# Editing an antibody against a translation elongation factor-like protein

The target, a translation elongation factor-like protein: MSEEIIGVVKTYFSKVGVAALEVTHGKISLGNTLKIKGHTTHFEMTVGSMQKDKQAILEAEIGDVIGIKVPERVRENDTVIKVTP

The starting antibody Fv (chains numbered sequentially, with H: for heavy, L: for light and no prefix for the target): VH: EVQLQQSGGELAKPGASVKMSCKSSGYDFILHEMHWAKQAAGAGLEWIGYIALFLDEIAYNAAFKGKATLAADKSSSTAYMAAAALTSEDSAVYYCARVHDSALAYWGQGTTLTVSS VL: DVLMTQAPLTLPVSLGDQASISCRSSQALLDSNGDTLLEWYLQKPGQSPALLIYKVSNRASGVPDRFSGSGSGTDFTLKISRVEAEDLGVYYCFQNLYEPLTFGGGTKLEIK

All structures and binding outcomes here were predicted by a model, and none was measured in an experiment.

(1) Our model estimated that H:L55M, H:H100F, L:K55A and L:L97Y together did not appreciably change binding. The methionine kept the leucine's contacts with F13 and V18 but lost V16, while H:F100 settled against E76. L:A55 removed a positive charge from beside R73 and R75, and L:Y97 only grazed K15. Relieving that repulsion might have been expected to help, but the starting design remained the template, the running best on which mutants were built.

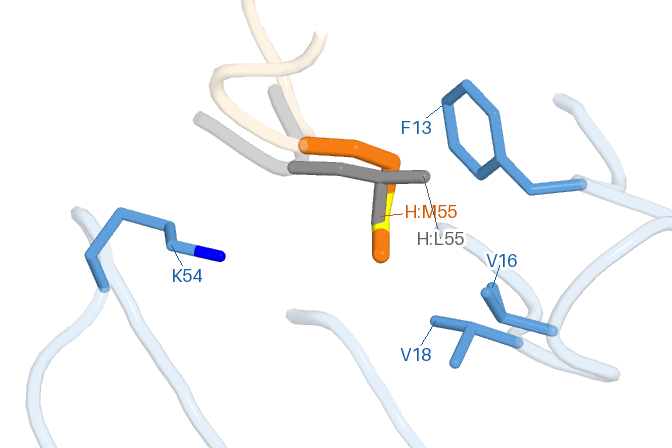
H:L55M beside target F13, V16, V18 and K54, with the old side chain in gray, the new one in orange and the target's residues in blue. These views use one predicted model apiece and draw its polar contacts as dashes; a bond that most other predictions lack is treated as absent in the text.

(2) Judged against the template, H:L31W, L:N96S, L:L97A and L:L101Y were predicted to confer greatly diminished binding. In the template, H:L31 had rested against K10, and L:N96 had made a backbone hydrogen bond with K15. The model could not place the mutant reliably, so crowding by the larger aromatics and disruption around K15 were only possible explanations.

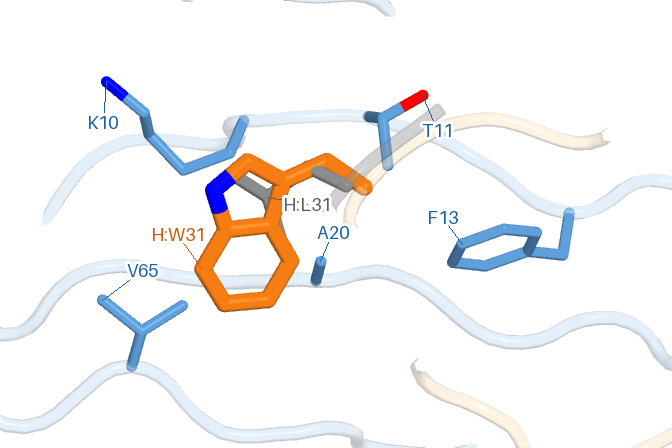
H:L31W with target K10, T11, F13, A20 and V65.

(3) The predicted effect of H:L55F, H:D56E and L:D31S was a large drop in target engagement. H:L55 had lain against the hydrophobic F13, V16 and V18, while H:D56 and L:D31 had formed salt bridges with K54 and R73, respectively. Serine could not supply the charge for the R73 bridge, which may have contributed, but there was no dependable structure to check.

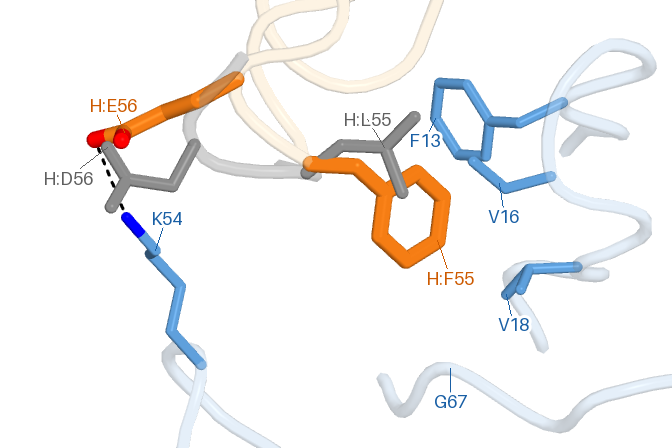
H:L55F and H:D56E near target F13, V16, V18 and K54.

(4) Computed binding after H:L31D, H:L55F, H:E57D and L:N96F was much weaker. The original residues had touched K10, the patch around F13, the edge of V16 and K15. The mutant's position was uncertain, though two new rings could have been too bulky for sites that had held leucine and asparagine.

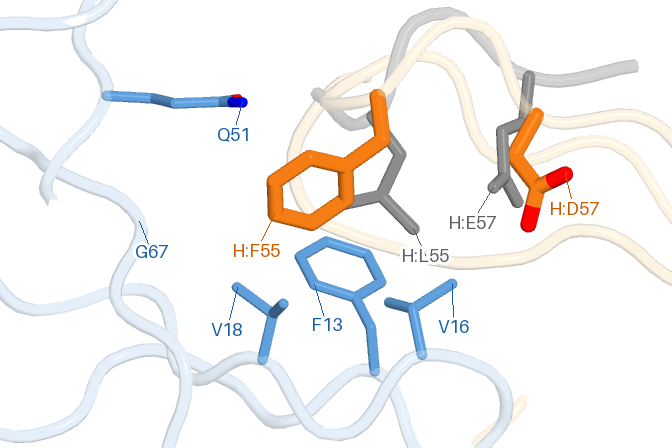
H:L55F and H:E57D near target F13, V16, V18 and Q51.

(5) Our model estimated that H:E33Y, L:D31Y and L:K55P diminished binding. These edits enlarged a residue lying against F13, removed an acidic partner of R73 and put a backbone-constraining proline near R73 and R75. Any of them might have been responsible, and no trustworthy complex emerged to separate them.

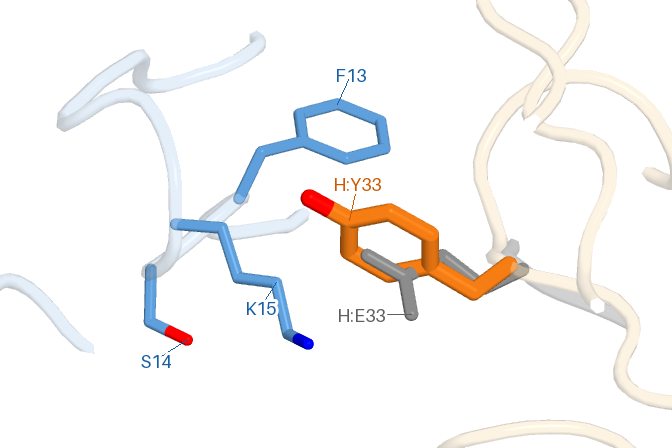
H:E33Y beside target F13, S14 and K15.

(6) Judged against the template, H:L31I, H:E57S and L:N33D conferred diminished binding in the prediction. H:L31 had contacted K10, H:E57 had brushed V16, and L:N33 had leaned on R73. An aspartate next to an arginine looked chemically reasonable, but the model found no convincing arrangement, and the old contacts did not explain the loss.

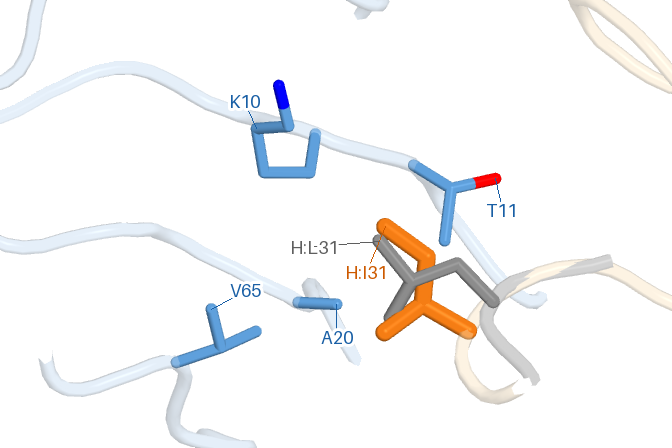
H:L31I with target K10, T11, A20 and V65.

(7) With H:E33W, H:D56N and L:N33T, modelled engagement fell far below the template's. Asparagine removed the charge that had paired with K54, tryptophan added bulk beside F13, and threonine altered a contact with R73. The new geometry was unresolved, but together with mutant 5 this suggested that large aromatics fitted poorly at H:33.

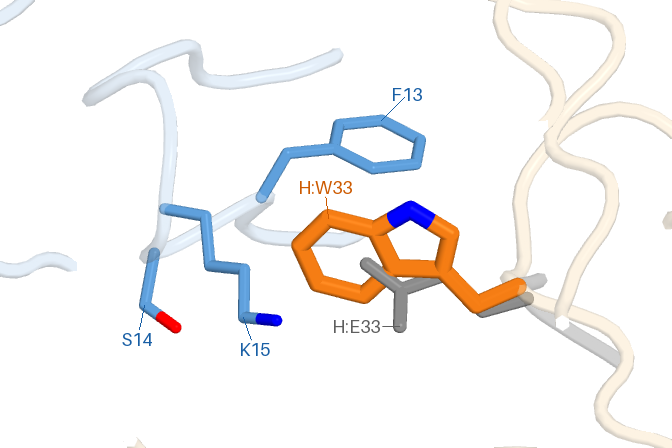
H:E33W beside target F13, S14 and K15.

(8) Predicted binding after H:L31A, H:L55F, H:D56W and L:L97A was much weaker. The edits shortened the side chain next to K10 and replaced K54's acidic partner with a large neutral ring system. No reliable placement was found. H:L55F had now appeared in three steep losses, which cast suspicion on it, although it had never been tested alone.

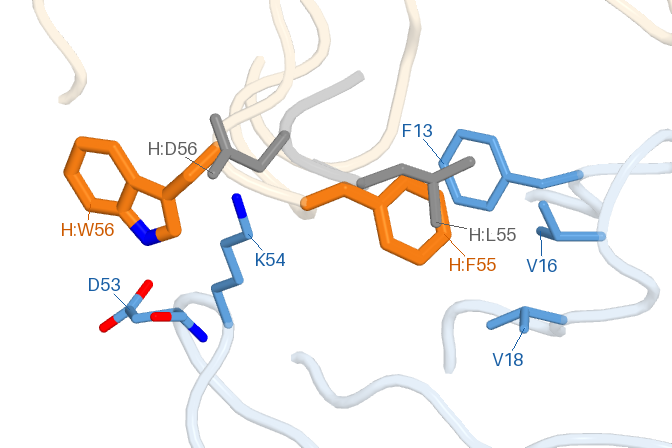
H:L55F and H:D56W near target F13, V16, V18, D53 and K54.

(9) Our model estimated that H:F54L, L:N96F and L:L101F sharply diminished binding. H:F54 had covered a largely nonpolar strand surface formed by F13, A20, V65, I66 and G67, and both light-chain positions had sat by K15. Leucine plausibly covered less of that surface, and phenylalanines offered the lysine no side-chain hydrogen bonds, but the predicted complex was too uncertain to confirm either cause.

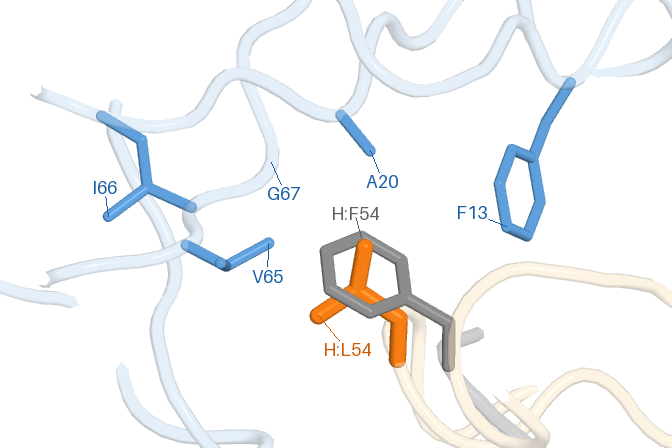
H:F54L against target F13, A20, V65, I66 and G67.

(10) Judged against the template, H:H100Y, L:D31N and L:N33D conferred essentially no change in predicted binding. L:N31 gave up the salt bridge to R73, while L:D33 formed its own and hydrogen-bonded to Y12. H:D101 also reached R73, H:E33 lost contact with F13, and H:Y100 only skimmed E76, as the histidine had. The acid seemed simply to have moved along the loop, and the edits were not kept.

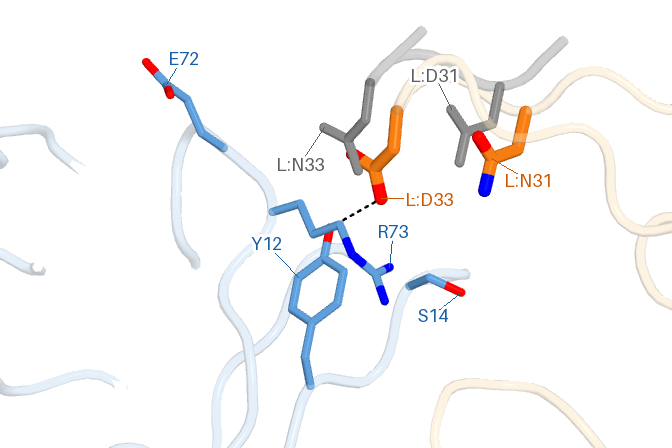
L:N33D and L:D31N with target Y12, S14, E72 and R73.

(11) The predicted effect of H:I30A, H:L53E, H:L55I and L:L97V was improved target engagement. H:L53 had scarcely reached K54, whereas H:E53 made both a salt bridge and a backbone hydrogen bond with it. H:I55 retained F13 and V18, H:E57 took up the contact with V16, and H:H100 gained a hydrogen bond to E76. Neither H:A30 nor L:V97 held a steady contact. The extra acid beside K54 was a plausible contributor, though not isolated, and all four edits entered the new template.

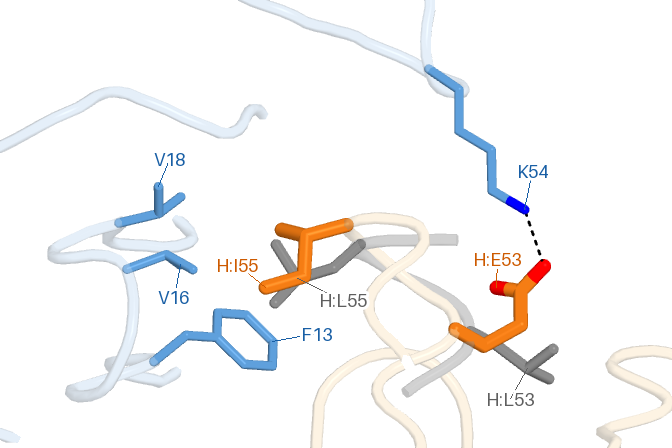
H:L55I and H:L53E near target F13, V16, V18 and K54.

(12) Computed binding after H:Y50F, H:I55V and L:L101D was about the same. H:F50 still lay against K15, and the smaller H:V55 still reached F13 and V18. L:D101 turned a marginal contact with K15 into a salt bridge, but H:L31 lost K10 and H:H100 lost its hydrogen bond to E76. Gains and losses may have cancelled, and the template stood.

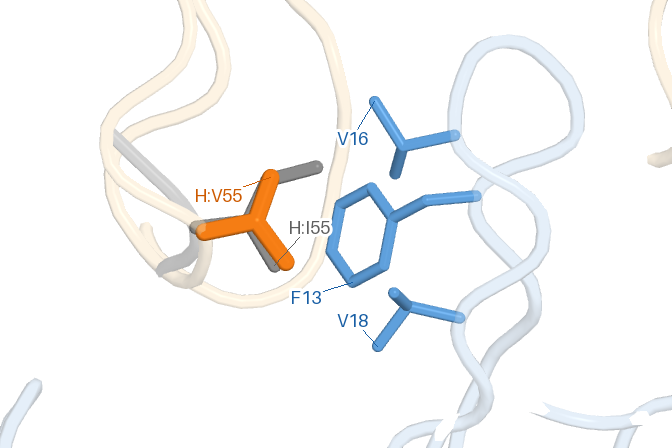
H:I55V beside target F13, V16 and V18.

(13) Our model estimated that H:D56H, H:S102R and L:L37G diminished binding. Histidine hydrogen-bonded to K54 but lacked the aspartate's salt bridge. H:R102 brought positive charge to a position near R73 and merely brushed S14, while L:G37 lost a faint contact with R73. The bridge from H:D101 to R75 also disappeared, although L:E99 gained one with K15. Poorer charge matching overall seemed a likely cause.

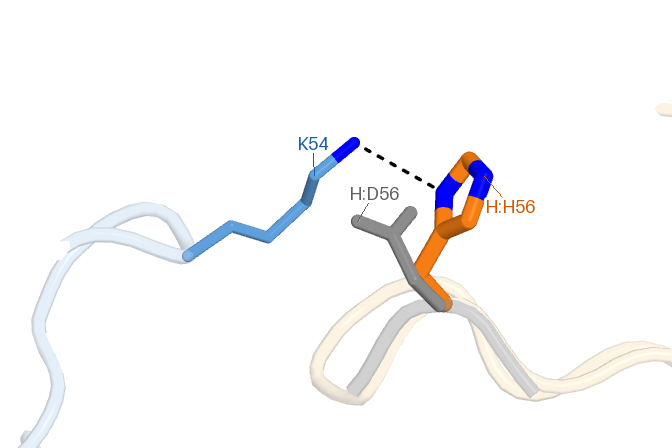
H:D56H beside target K54.

(14) Judged against the template, H:F54L, L:N33P and L:E99D were predicted to confer diminished binding. Leucine kept F13 and A20 but no longer reached V65, I66 or G67, supporting the idea that this surface needed a broad ring. Proline also lost the asparagine's packing and hydrogen bond with R73, and L:D99 drifted from K15, so the blame could not be assigned to one edit. A new bridge from L:D35 to R75 apparently did not compensate.

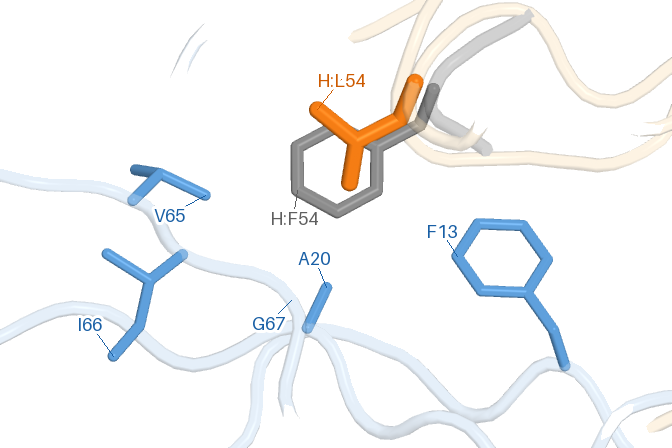
H:F54L with target F13, A20, V65, I66 and G67.

(15) With H:L31Y, L:D31A, L:L37I and L:N96I, modelled engagement was greatly reduced. In the template, H:L31 had contacted K10 and V65, L:D31 had paired with R73, L:L37 had grazed that arginine, and L:N96 had hydrogen-bonded to K15. Stripping polar partners from two basic residues may have been costly, but the model gave no credible binding arrangement to inspect.

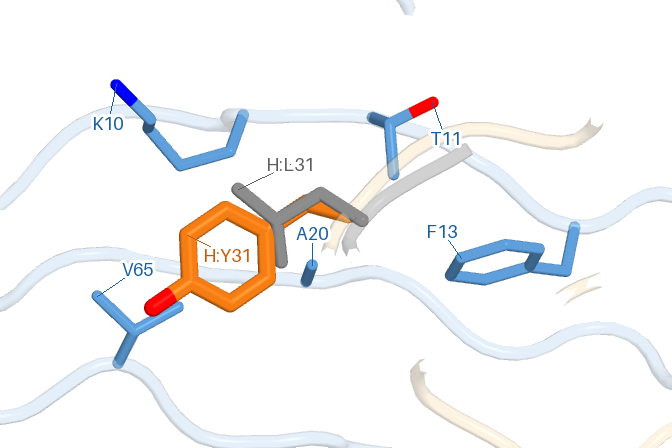
H:L31Y with target K10, T11, F13, A20 and V65.

(16) Predicted binding after H:E33L, H:E53Q and L:K55L was about the same. H:L33 preserved the contact with F13, suggesting that this position did not need a charge. H:Q53 lost the salt bridge and backbone hydrogen bond with K54. That loss may have been offset by the removal of L:K55 from beside R73 and R75, and by a new bridge from H:R98 to E76. The template was unchanged.

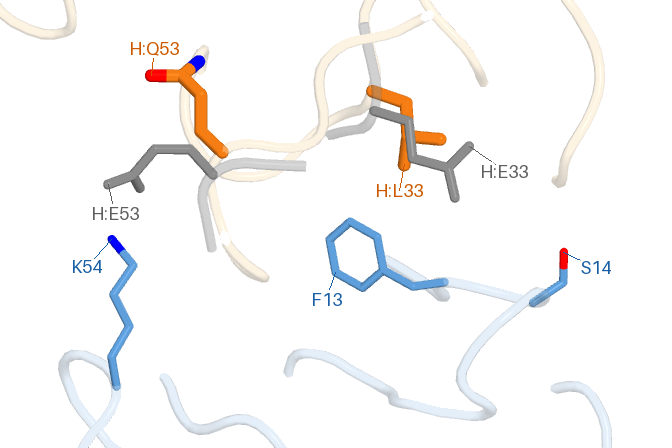
H:E33L and H:E53Q near target F13, S14 and K54.

(17) Our model estimated that H:H100Y, H:S102D and L:E99I boosted binding. Where serine had only skimmed R73, H:D102 formed a salt bridge with it and a hydrogen bond to S14. H:Y100 lost the histidine's hydrogen bond to E76, and L:I99 gave up a slight contact with K15. The contacts thus pointed to the aspartate, in keeping with the loss seen when mutant 13 put arginine there, though neither edit was tested alone. All three edits were carried into the template.

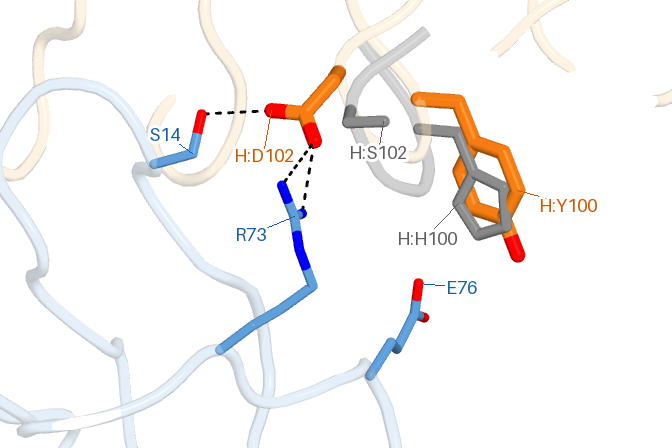
H:S102D and H:H100Y with target S14, R73 and E76.

(18) Judged against the template, H:E33P, H:A105D and L:D35L conferred improved predicted binding. Proline maintained the contact with F13, and H:D105, like the alanine before it, made no lasting contact. L:L35 exchanged a salt bridge with R73 for packing against it, and H:Y100 gained a hydrogen bond to E76. With H:D102 already pairing with R73, a nonpolar neighbour may have suited the arginine's long side chain, but the contacts did not clearly explain the gain. These edits were kept.

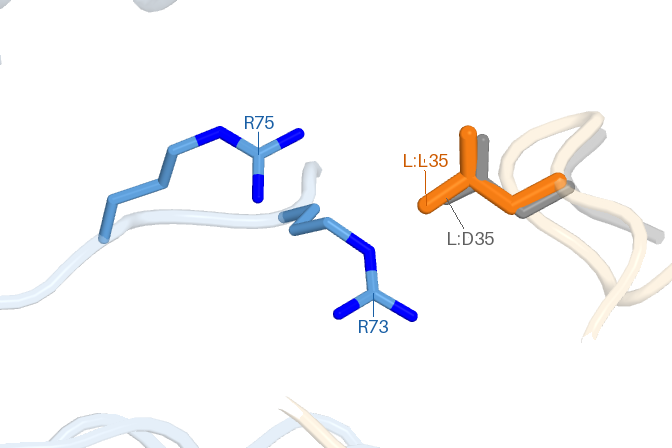
L:D35L beside target R73 and R75.

Mutant 18 was the best design overall, combining the edits of mutants 11, 17 and 18, and it was predicted to bind far better than the start.

Its sequence: VH: EVQLQQSGGELAKPGASVKMSCKSSGYDFALHPMHWAKQAAGAGLEWIGYIAEFIDEIAYNAAFKGKATLAADKSSSTAYMAAAALTSEDSAVYYCARVYDDALDYWGQGTTLTVSS VL: DVLMTQAPLTLPVSLGDQASISCRSSQALLDSNGLTLLEWYLQKPGQSPALLIYKVSNRASGVPDRFSGSGSGTDFTLKISRVEAEDLGVYYCFQNVYIPLTFGGGTKLEIK

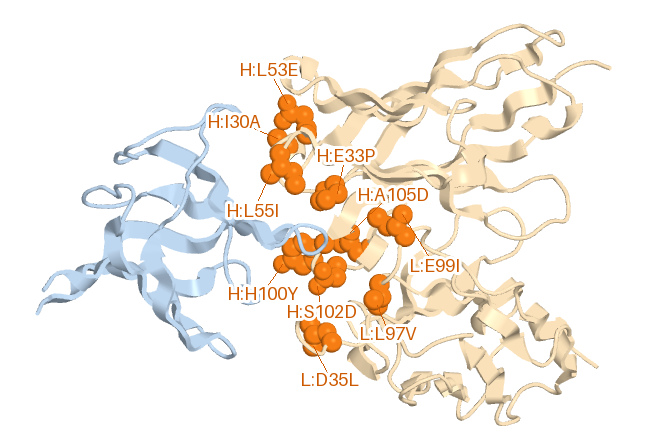
The whole final complex, with the target in pale blue, the binder in pale orange and the side chains that differ from the start as orange spheres.

The predictions favored a hydrophobic core with acidic and polar residues around it, although edits always came in groups, so each positional preference was an inference. At the core, H:F54 spread its ring over F13, A20 and the strand from V65 to G67. Beside it, moderately sized side chains suited F13: isoleucine at H:55, where leucine, methionine and valine were also tolerated, and proline at H:33, where glutamate and leucine also fitted.

Around that core, the predictions favored acids facing the target's basic loop residues: H:E53 and H:D56 for K54, H:D101 for R75, and H:D102 for R73. L:N33 and L:L35 flanked R73, L:N96 hydrogen-bonded to K15, H:Y100 hydrogen-bonded to E76, and H:L31 lay against T11.

The model disfavored mutants that put large aromatics at H:33 or H:55, shrank H:F54 to leucine or placed arginine at H:102, as well as every mutant that replaced H:L31, H:D56 or L:N96. Those that removed L:D31 also lost ground, except when an acid appeared at L:33. A new salt bridge did not guarantee a gain, and the designs predicted to bind best added acids near K54 and R73 while keeping the F13 patch covered.